Student: How does a binder grip a surface where aromatic and aliphatic side chains sit among acidic ones? The first kind benefit from burial, while the acids need water or a polar partner. That is the problem at this site on a DUF2958 domain-containing protein, and the binder is a helical miniprotein of 86 residues.

The target sequence is: MKLLPKKTREELPPLYSQDGKGGKQVAYVKLFTPDSNFTYWITEGGPIQDEQGKVVDFHLFALVEGFTRELGYVSLNELEEVLGPMGLPIERDLYWKPKTLAEIAPELFKDE

The starting binder is: MSLLQRAVEEAVEKKLKELPLTEEQKEKIREIVRKGGGSKDEEKVREALLEILRFLQKEVPGLAMGLFFFLSSAIHRARRAVRKAQ

Backbone model:
Amino acid sequence: MKLLPKKTREELPPLYSQDGKGGKQVAYVKLFTPDSNFTYWITEGGPIQDEQGKVVDFHLFALVEGFTRELGYVSLNELEEVLGPMGLPIERDLYWKPKTLAEIAPELFKDE
Amino acid sequence: MSLLQRAVEEAVEKKLKELPLTEEQKEKIREIVRKGGGSKDEEKVREALLEILRFLQKEVPGLAMGLFFFLSSAIHRARRAVRKAQ
Repeated sequence: MKLLPKKTREELPPLYSQDGKGGKQVAYVKLFTPDSNFTYWITEGGPIQDEQGKVVDFHLFALVEGFTRELGYVSLNELEEVLGPMGLPIERDLYWKPKTLAEIAPELFKDE
Repeated sequence: MSLLQRAVEEAVEKKLKELPLTEEQKEKIREIVRKGGGSKDEEKVREALLEILRFLQKEVPGLAMGLFFFLSSAIHRARRAVRKAQ
């Protein structure tokens, strides 16, 4: 089963499109590590092209919880190859309902 | 050294200063980043990042995913900033 099916990738807002929205950004996808404590709440995604214009990756913008909670960019190609400490791959939460980042982590956006 | 490679190495260095790793472990990560973190070839970047992850899983298994995220995010953020400026 693909971590991020084509339809799911197509439905994400384009990369950088929610810049400036802060806590109003919506996470449409939740990924998690079944054998550790990481959660990825994905707000945006888009293809990455090489110098020849060929699509070679798909990057995501996410709120990531693990050691701390931090916003960052992650590569879908990397996530598909990541195995946790027990050898388990990252999984997608199939029951996730979209939520704003402020709903997920209100402490990060309390001044908004 | 390219602008992209310099930016990546600077971002990694800033994160390494704050991470609970030995200087020997930090130097290994710097070596991996020098090989591929600033490449225009996205496959080389991915190979470098996965090599960092495997290294961290061996050295600090309880912290590996968190440290990997901090380093990977710093690298991709730096690469995004350079590409956006061009």

Tutor: Each round makes one mutation in the baseline, meaning the best binder so far, and is judged against it. All structures and outcomes here are computed predictions, unconfirmed by experiment.

Student: What happens on changing arginine 80 to histidine, in the binder's fourth helix?

Tutor: The calculation strongly favors it, and it becomes the baseline. Arg80 lies against the target's Tyr16 and Tyr73, hydrogen bonding to the latter. His80 touches both rings and the target's His59, and bonds instead to Tyr16 and His59. A compact ring that can donate and accept hydrogen bonds seems to suit this polar aromatic cluster. Nearby, binder Lys84 gains a salt bridge to target Asp19.

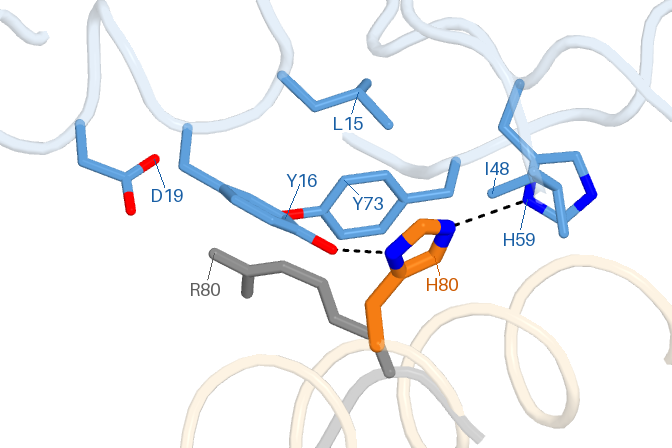
Arginine 80 (gray) to histidine (orange), with target residues including Tyr16, His59 and Tyr73 in blue. In every panel, a dashed line is a polar contact in that particular model; the description keeps to bonds found in a majority of the models.

Student: And histidine 76 to tyrosine, one turn back along that helix?

Tutor: The calculation is indifferent, so His76 stays. Both side chains rest on the target's His59 and Tyr73 and hydrogen bond to its Glu78, suggesting that one polar ring can stand in for the other.

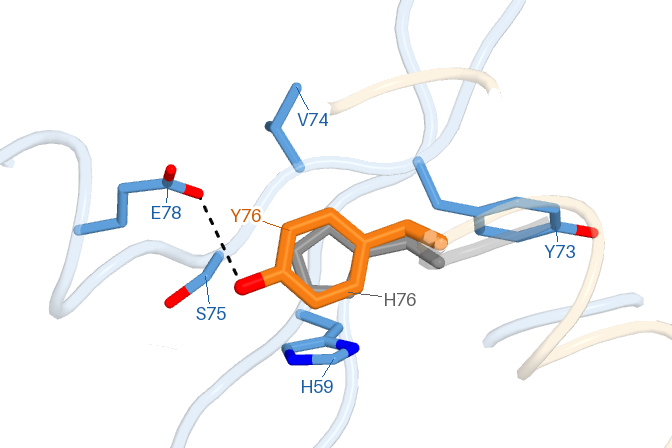
Histidine 76 to tyrosine, with target His59, Tyr73 and Glu78.

Student: What about histidine 76 to glutamine?

Tutor: That is strongly disfavored. Gln76 keeps contact with the target's Tyr73 but loses His59 and the bond to Glu78. Polarity alone appears insufficient here.

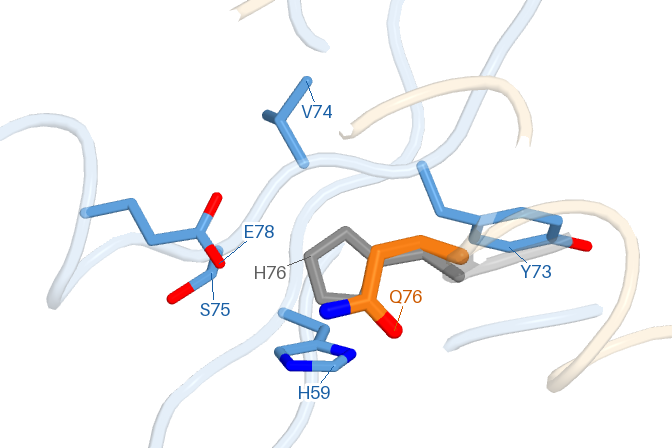
Histidine 76 to glutamine, beside target His59, Tyr73 and Glu78.

Student: And histidine 76 to threonine?

Tutor: It too is disfavored by a wide margin. Only the target's Tyr73 remains in contact, probably because this short, branched side chain cannot span the distance from His59 to Glu78.

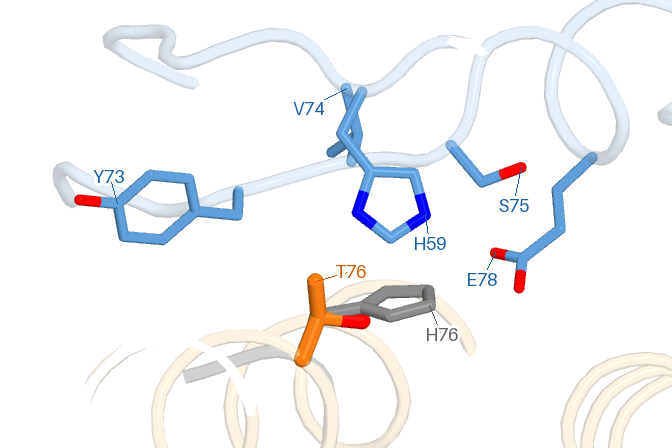
Histidine 76 to threonine, near target His59, Tyr73 and Glu78.

Student: How does histidine 80 to methionine fare?

Tutor: The calculation heavily disfavors it. Met80 still touches the target's Tyr16, His59 and Tyr73, but makes neither of histidine's hydrogen bonds. In this baseline, filling the space apparently cannot replace those bonds.

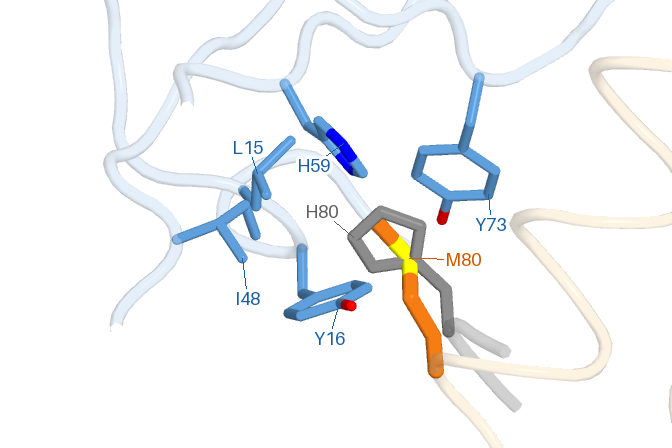
Histidine 80 to methionine, with target Tyr16, His59 and Tyr73.

Student: What of lysine 84 to asparagine, near the binder's C terminus?

Tutor: It is disfavored. Asn84 maintains contact with the target's Tyr16, but the shorter, neutral side chain gives up the salt bridge to Asp19, which likely explains the cost.

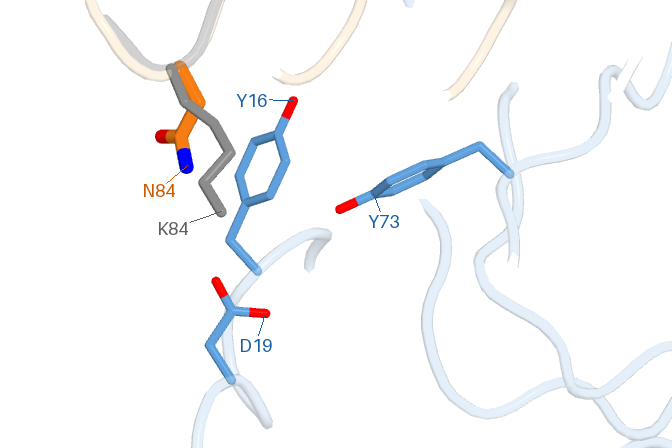
Lysine 84 to asparagine, with target Tyr16 and Asp19.

Student: Suppose the mutation is histidine 80 to valine?

Tutor: That is strongly disfavored, so His80 remains. Val80 meets the target's Tyr16 and Tyr73 without hydrogen bonding, and both it and binder His76 are out of contact with target His59. The disturbance thus seems to spread to a neighbor.

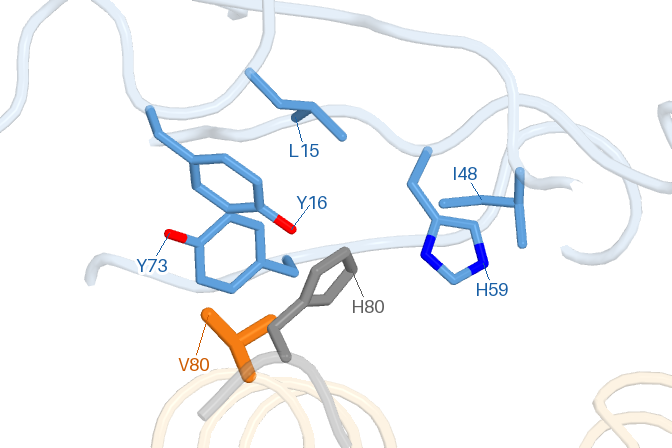
Histidine 80 to valine, beside target Tyr16, His59 and Tyr73.

Student: What does methionine 65 to alanine do, early in the fourth helix?

Tutor: It comes out about even, and the baseline stands. Met65 nestles against the target's Thr33 and Val82, whereas Ala65 only grazes Val82 and Leu83. Binder Phe70 picks up target Phe38 and Glu70, which may compensate.

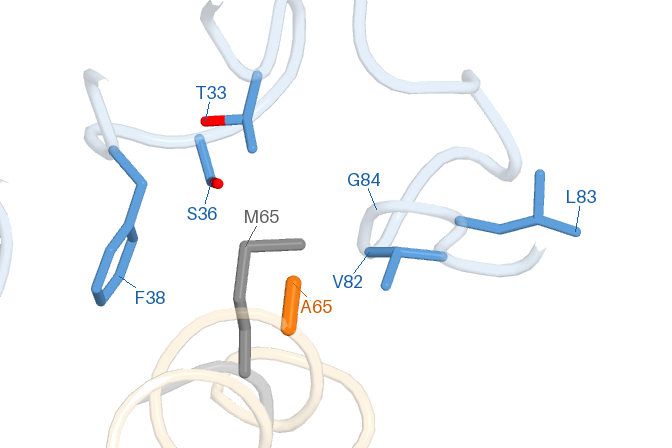
Methionine 65 to alanine, with target Thr33, Phe38, Val82 and Leu83.

Student: In the third helix, what about leucine 49 to arginine?

Tutor: This is favored and joins the baseline. Leu49 simply leans on the target's Glu78. Arg49 forms salt bridges with Asp57 and Glu78 and a hydrogen bond to His59, so a long cation plausibly suits this acidic patch. The binder also shifts, and its Ser72 and His76 lose their bonds to target Glu78.

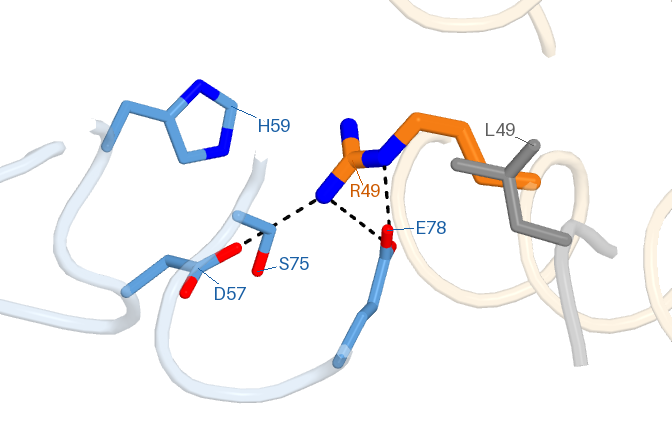
Leucine 49 to arginine, with target Asp57, His59 and Glu78.

Student: On that baseline, how does histidine 76 to phenylalanine do?

Tutor: It is strongly disfavored. In the shifted arrangement, His76 hydrogen bonds to the target's Tyr16 and His59, which a phenyl ring cannot do. That may be the cause, but the mutant cannot be placed reliably on the target, so its contacts are unknown.

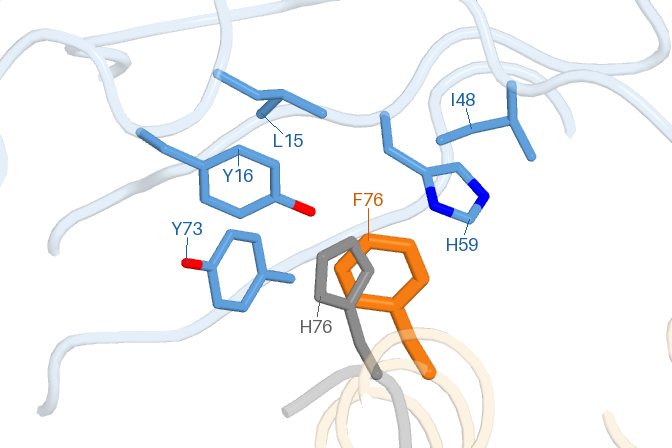
Histidine 76 to phenylalanine, with target Tyr16, His59 and Tyr73.

Student: And serine 73 to aspartate, midway along the fourth helix?

Tutor: The calculation favors it, and Asp73 is carried forward. Like serine, it sits against the target's Gly72 and hydrogen bonds to the backbone of target Tyr73. Packing on that tyrosine disappears, as does the salt bridge from binder Arg49 to target Asp57, so the contacts do not explain the gain.

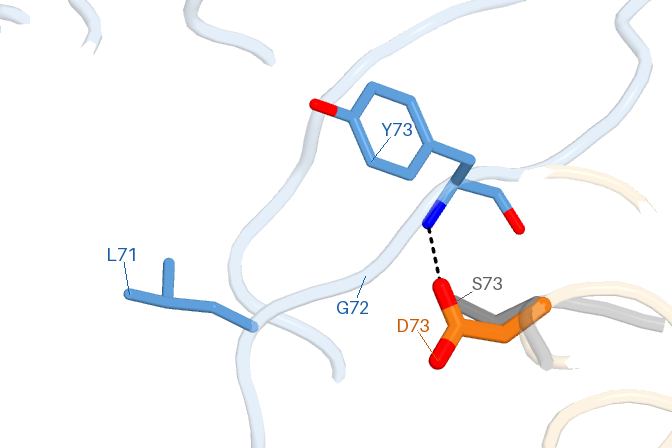
Serine 73 to aspartate, beside target Leu71, Gly72 and Tyr73.

Student: What comes of methionine 65 to tryptophan?

Tutor: It is heavily disfavored. Met65 here touches the target's Thr33, Phe38 and Val82. Trp65 loses Thr33, adds Tyr40, Glu78 and Leu79, and even hydrogen bonds to Tyr40. The bulky ring may fit awkwardly, though the contacts do not establish that. A larger footprint need not make a better design.

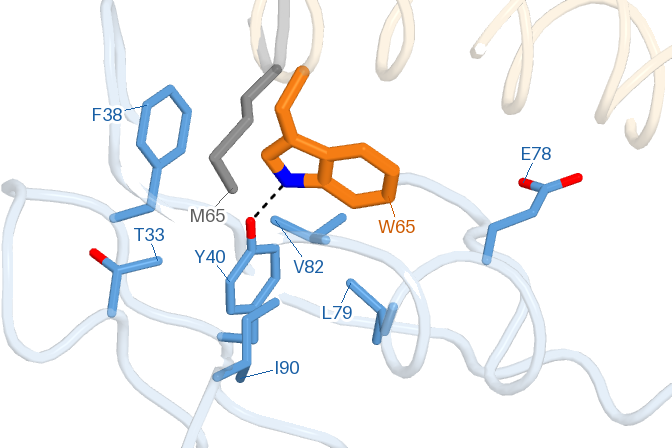
Methionine 65 to tryptophan, among target Phe38, Tyr40, Glu78, Leu79 and Val82.

Student: How about lysine 40 to tyrosine, in a binder loop?

Tutor: It makes no real difference and is not kept. Either residue merely brushes the target's Glu51, so there is probably little to gain or lose.

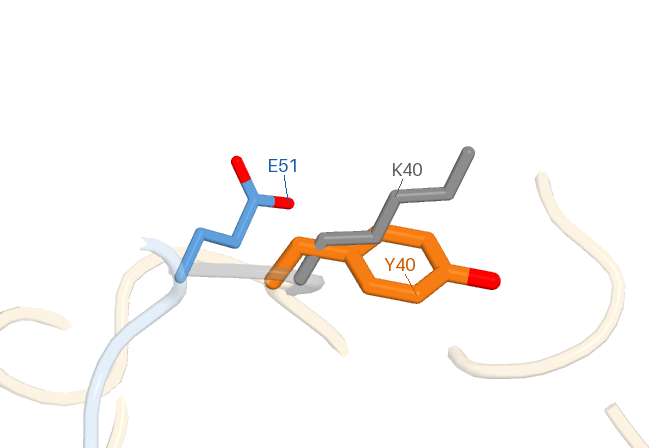
Lysine 40 to tyrosine, near target Glu51.

Student: And leucine 67 to valine, in the fourth helix?

Tutor: It is neither favored nor disfavored, so Leu67 stays. Leucine reaches the target's Phe67, while the shorter valine has no lasting contact. That interaction looks dispensable.

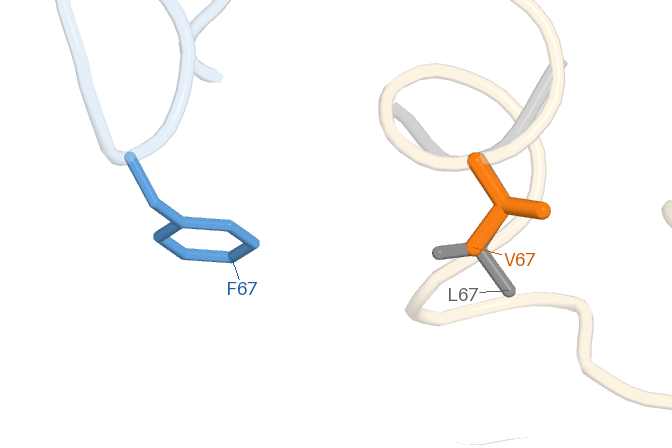
Leucine 67 to valine, with target Phe67.

Student: Two residues along, what about phenylalanine 69 to glutamine?

Tutor: The calculation disfavors it. Phe69 covers Val64, Gly72 and Val74 on the target's strands. Gln69 retains Val64 and adds a hydrogen bond to the backbone of target Tyr73, which apparently does not repay the lost nonpolar packing.

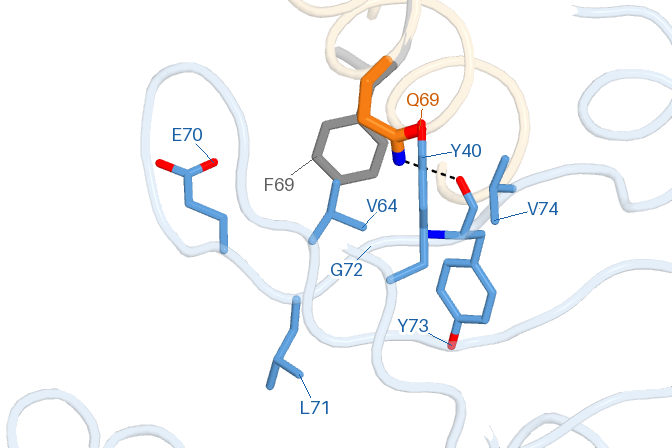
Phenylalanine 69 to glutamine, with target Val64, Gly72, Tyr73 and Val74.

Student: What happens next door, with phenylalanine 68 to serine?

Tutor: That is favored and enters the baseline. Phe68 presses on the target's Glu78, which Ser68 hardly reaches. In the binder's third helix, Glu42, Leu50 and Leu53 gain contacts with target Gln49, Asn77 and Glu78, respectively. Removing a greasy ring from beside a carboxylate may let that helix settle closer.

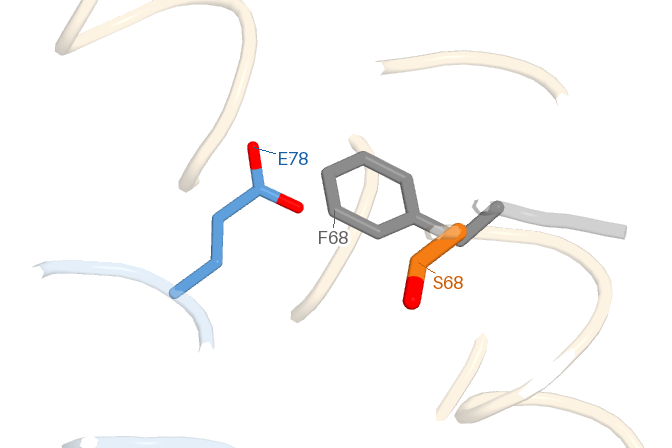
Phenylalanine 68 to serine, beside target Glu78.

Student: In that third helix, what does leucine 50 to alanine do?

Tutor: The result is level, and Leu50 is retained. Leucine lies on the target's Asn77 and Glu78, while alanine only skims Glu78 and Glu81. Nonpolar contact with this polar stretch seems to be worth little.

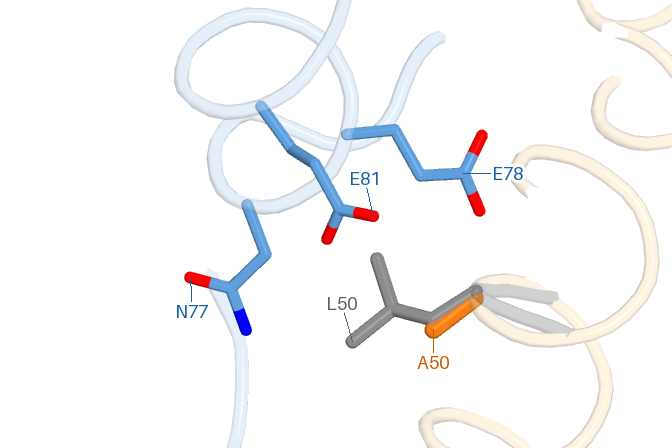
Leucine 50 to alanine, with target Asn77, Glu78 and Glu81.

Student: What about histidine 80 to alanine?

Tutor: The calculation has no clear preference, so the baseline holds. By this round His80 only rests against the target's Tyr16, which Ala80 just grazes, and the hydrogen bonds to Tyr16 and His59 come from binder His76. Methionine and valine replace His80 in a baseline where it makes those bonds itself, which probably explains the contrast.

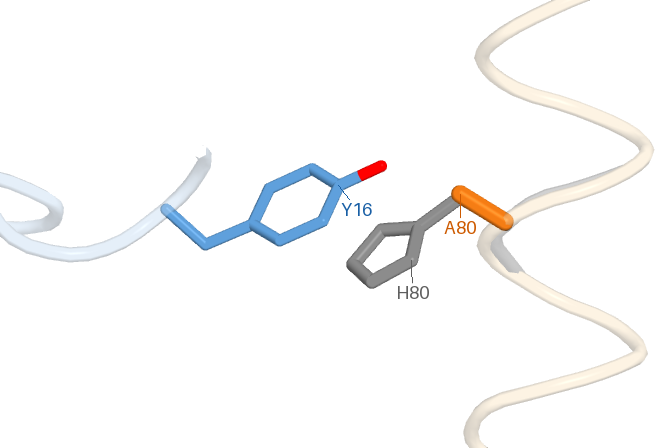
Histidine 80 to alanine, near target Tyr16.

Student: And glutamate 42 to valine, early in the third helix?

Tutor: That is also about neutral and is not adopted. Glu42 touches the target's Ile48 and Gln49, while Val42 keeps Ile48 and trades Gln49 for Asp50 and Val56, seemingly an even exchange.

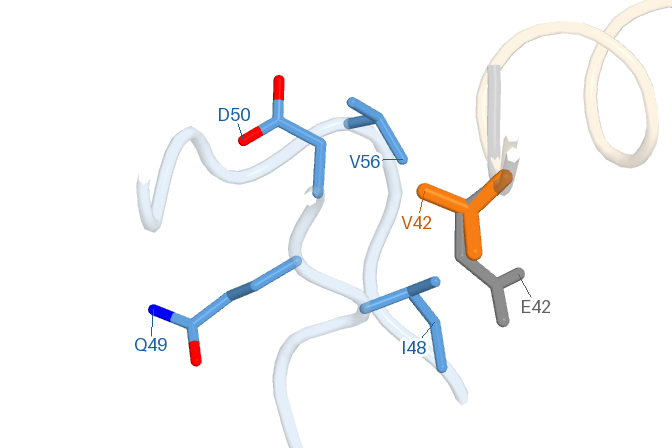
Glutamate 42 to valine, with target Ile48, Gln49, Asp50 and Val56.

Student: Which design ranks highest overall?

Tutor: The one combining arginine 80 to histidine, leucine 49 to arginine, serine 73 to aspartate and phenylalanine 68 to serine. It is strongly favored over the start, and its interface is predicted with confidence.

Its sequence is: MSLLQRAVEEAVEKKLKELPLTEEQKEKIREIVRKGGGSKDEEKVREARLEILRFLQKEVPGLAMGLSFFLSDAIHRARHAVRKAQ

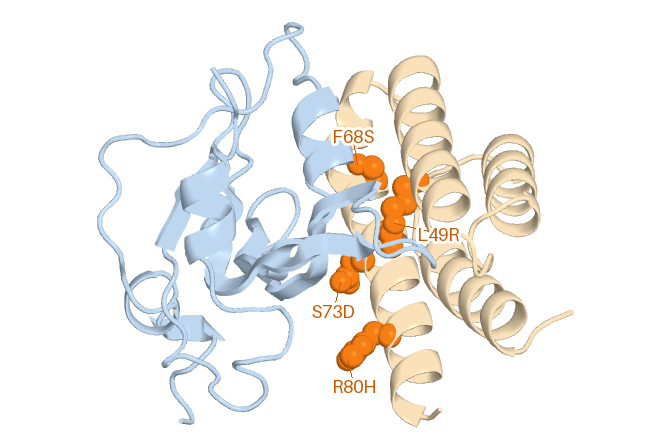
The whole final complex, with the target pale blue, the binder pale orange and side chains that differ from the start as orange spheres.

Student: So what does this target want from a binder?

Tutor: The predictions favor a polar ring on the fourth helix, hydrogen bonding into the target's cluster of Tyr16, His59 and Tyr73. Binder His76 does that in the final design, while His80 seems to matter most when it supplies those bonds. They also favor a large nonpolar side chain at binder position 69, over target Val64 and Val74.

Facing the acidic patch around target Glu78, they prefer arginine at binder position 49 and a small, polar serine at 68, although Arg49 ends up packing there without its earlier salt bridges. Aspartate is preferred at 73 for unclear reasons, and lysine at 84 where it reaches target Asp19. Binder positions 40, 42, 50 and 67 each tolerate the one substitution tried.

The predictions argue against glutamine, threonine or phenylalanine at 76, methionine or valine in place of a hydrogen-bonded His80, glutamine at 69 and tryptophan at 65. Overall, they favor nonpolar cover for the target's valine patch and polar partners for its acids and polar rings.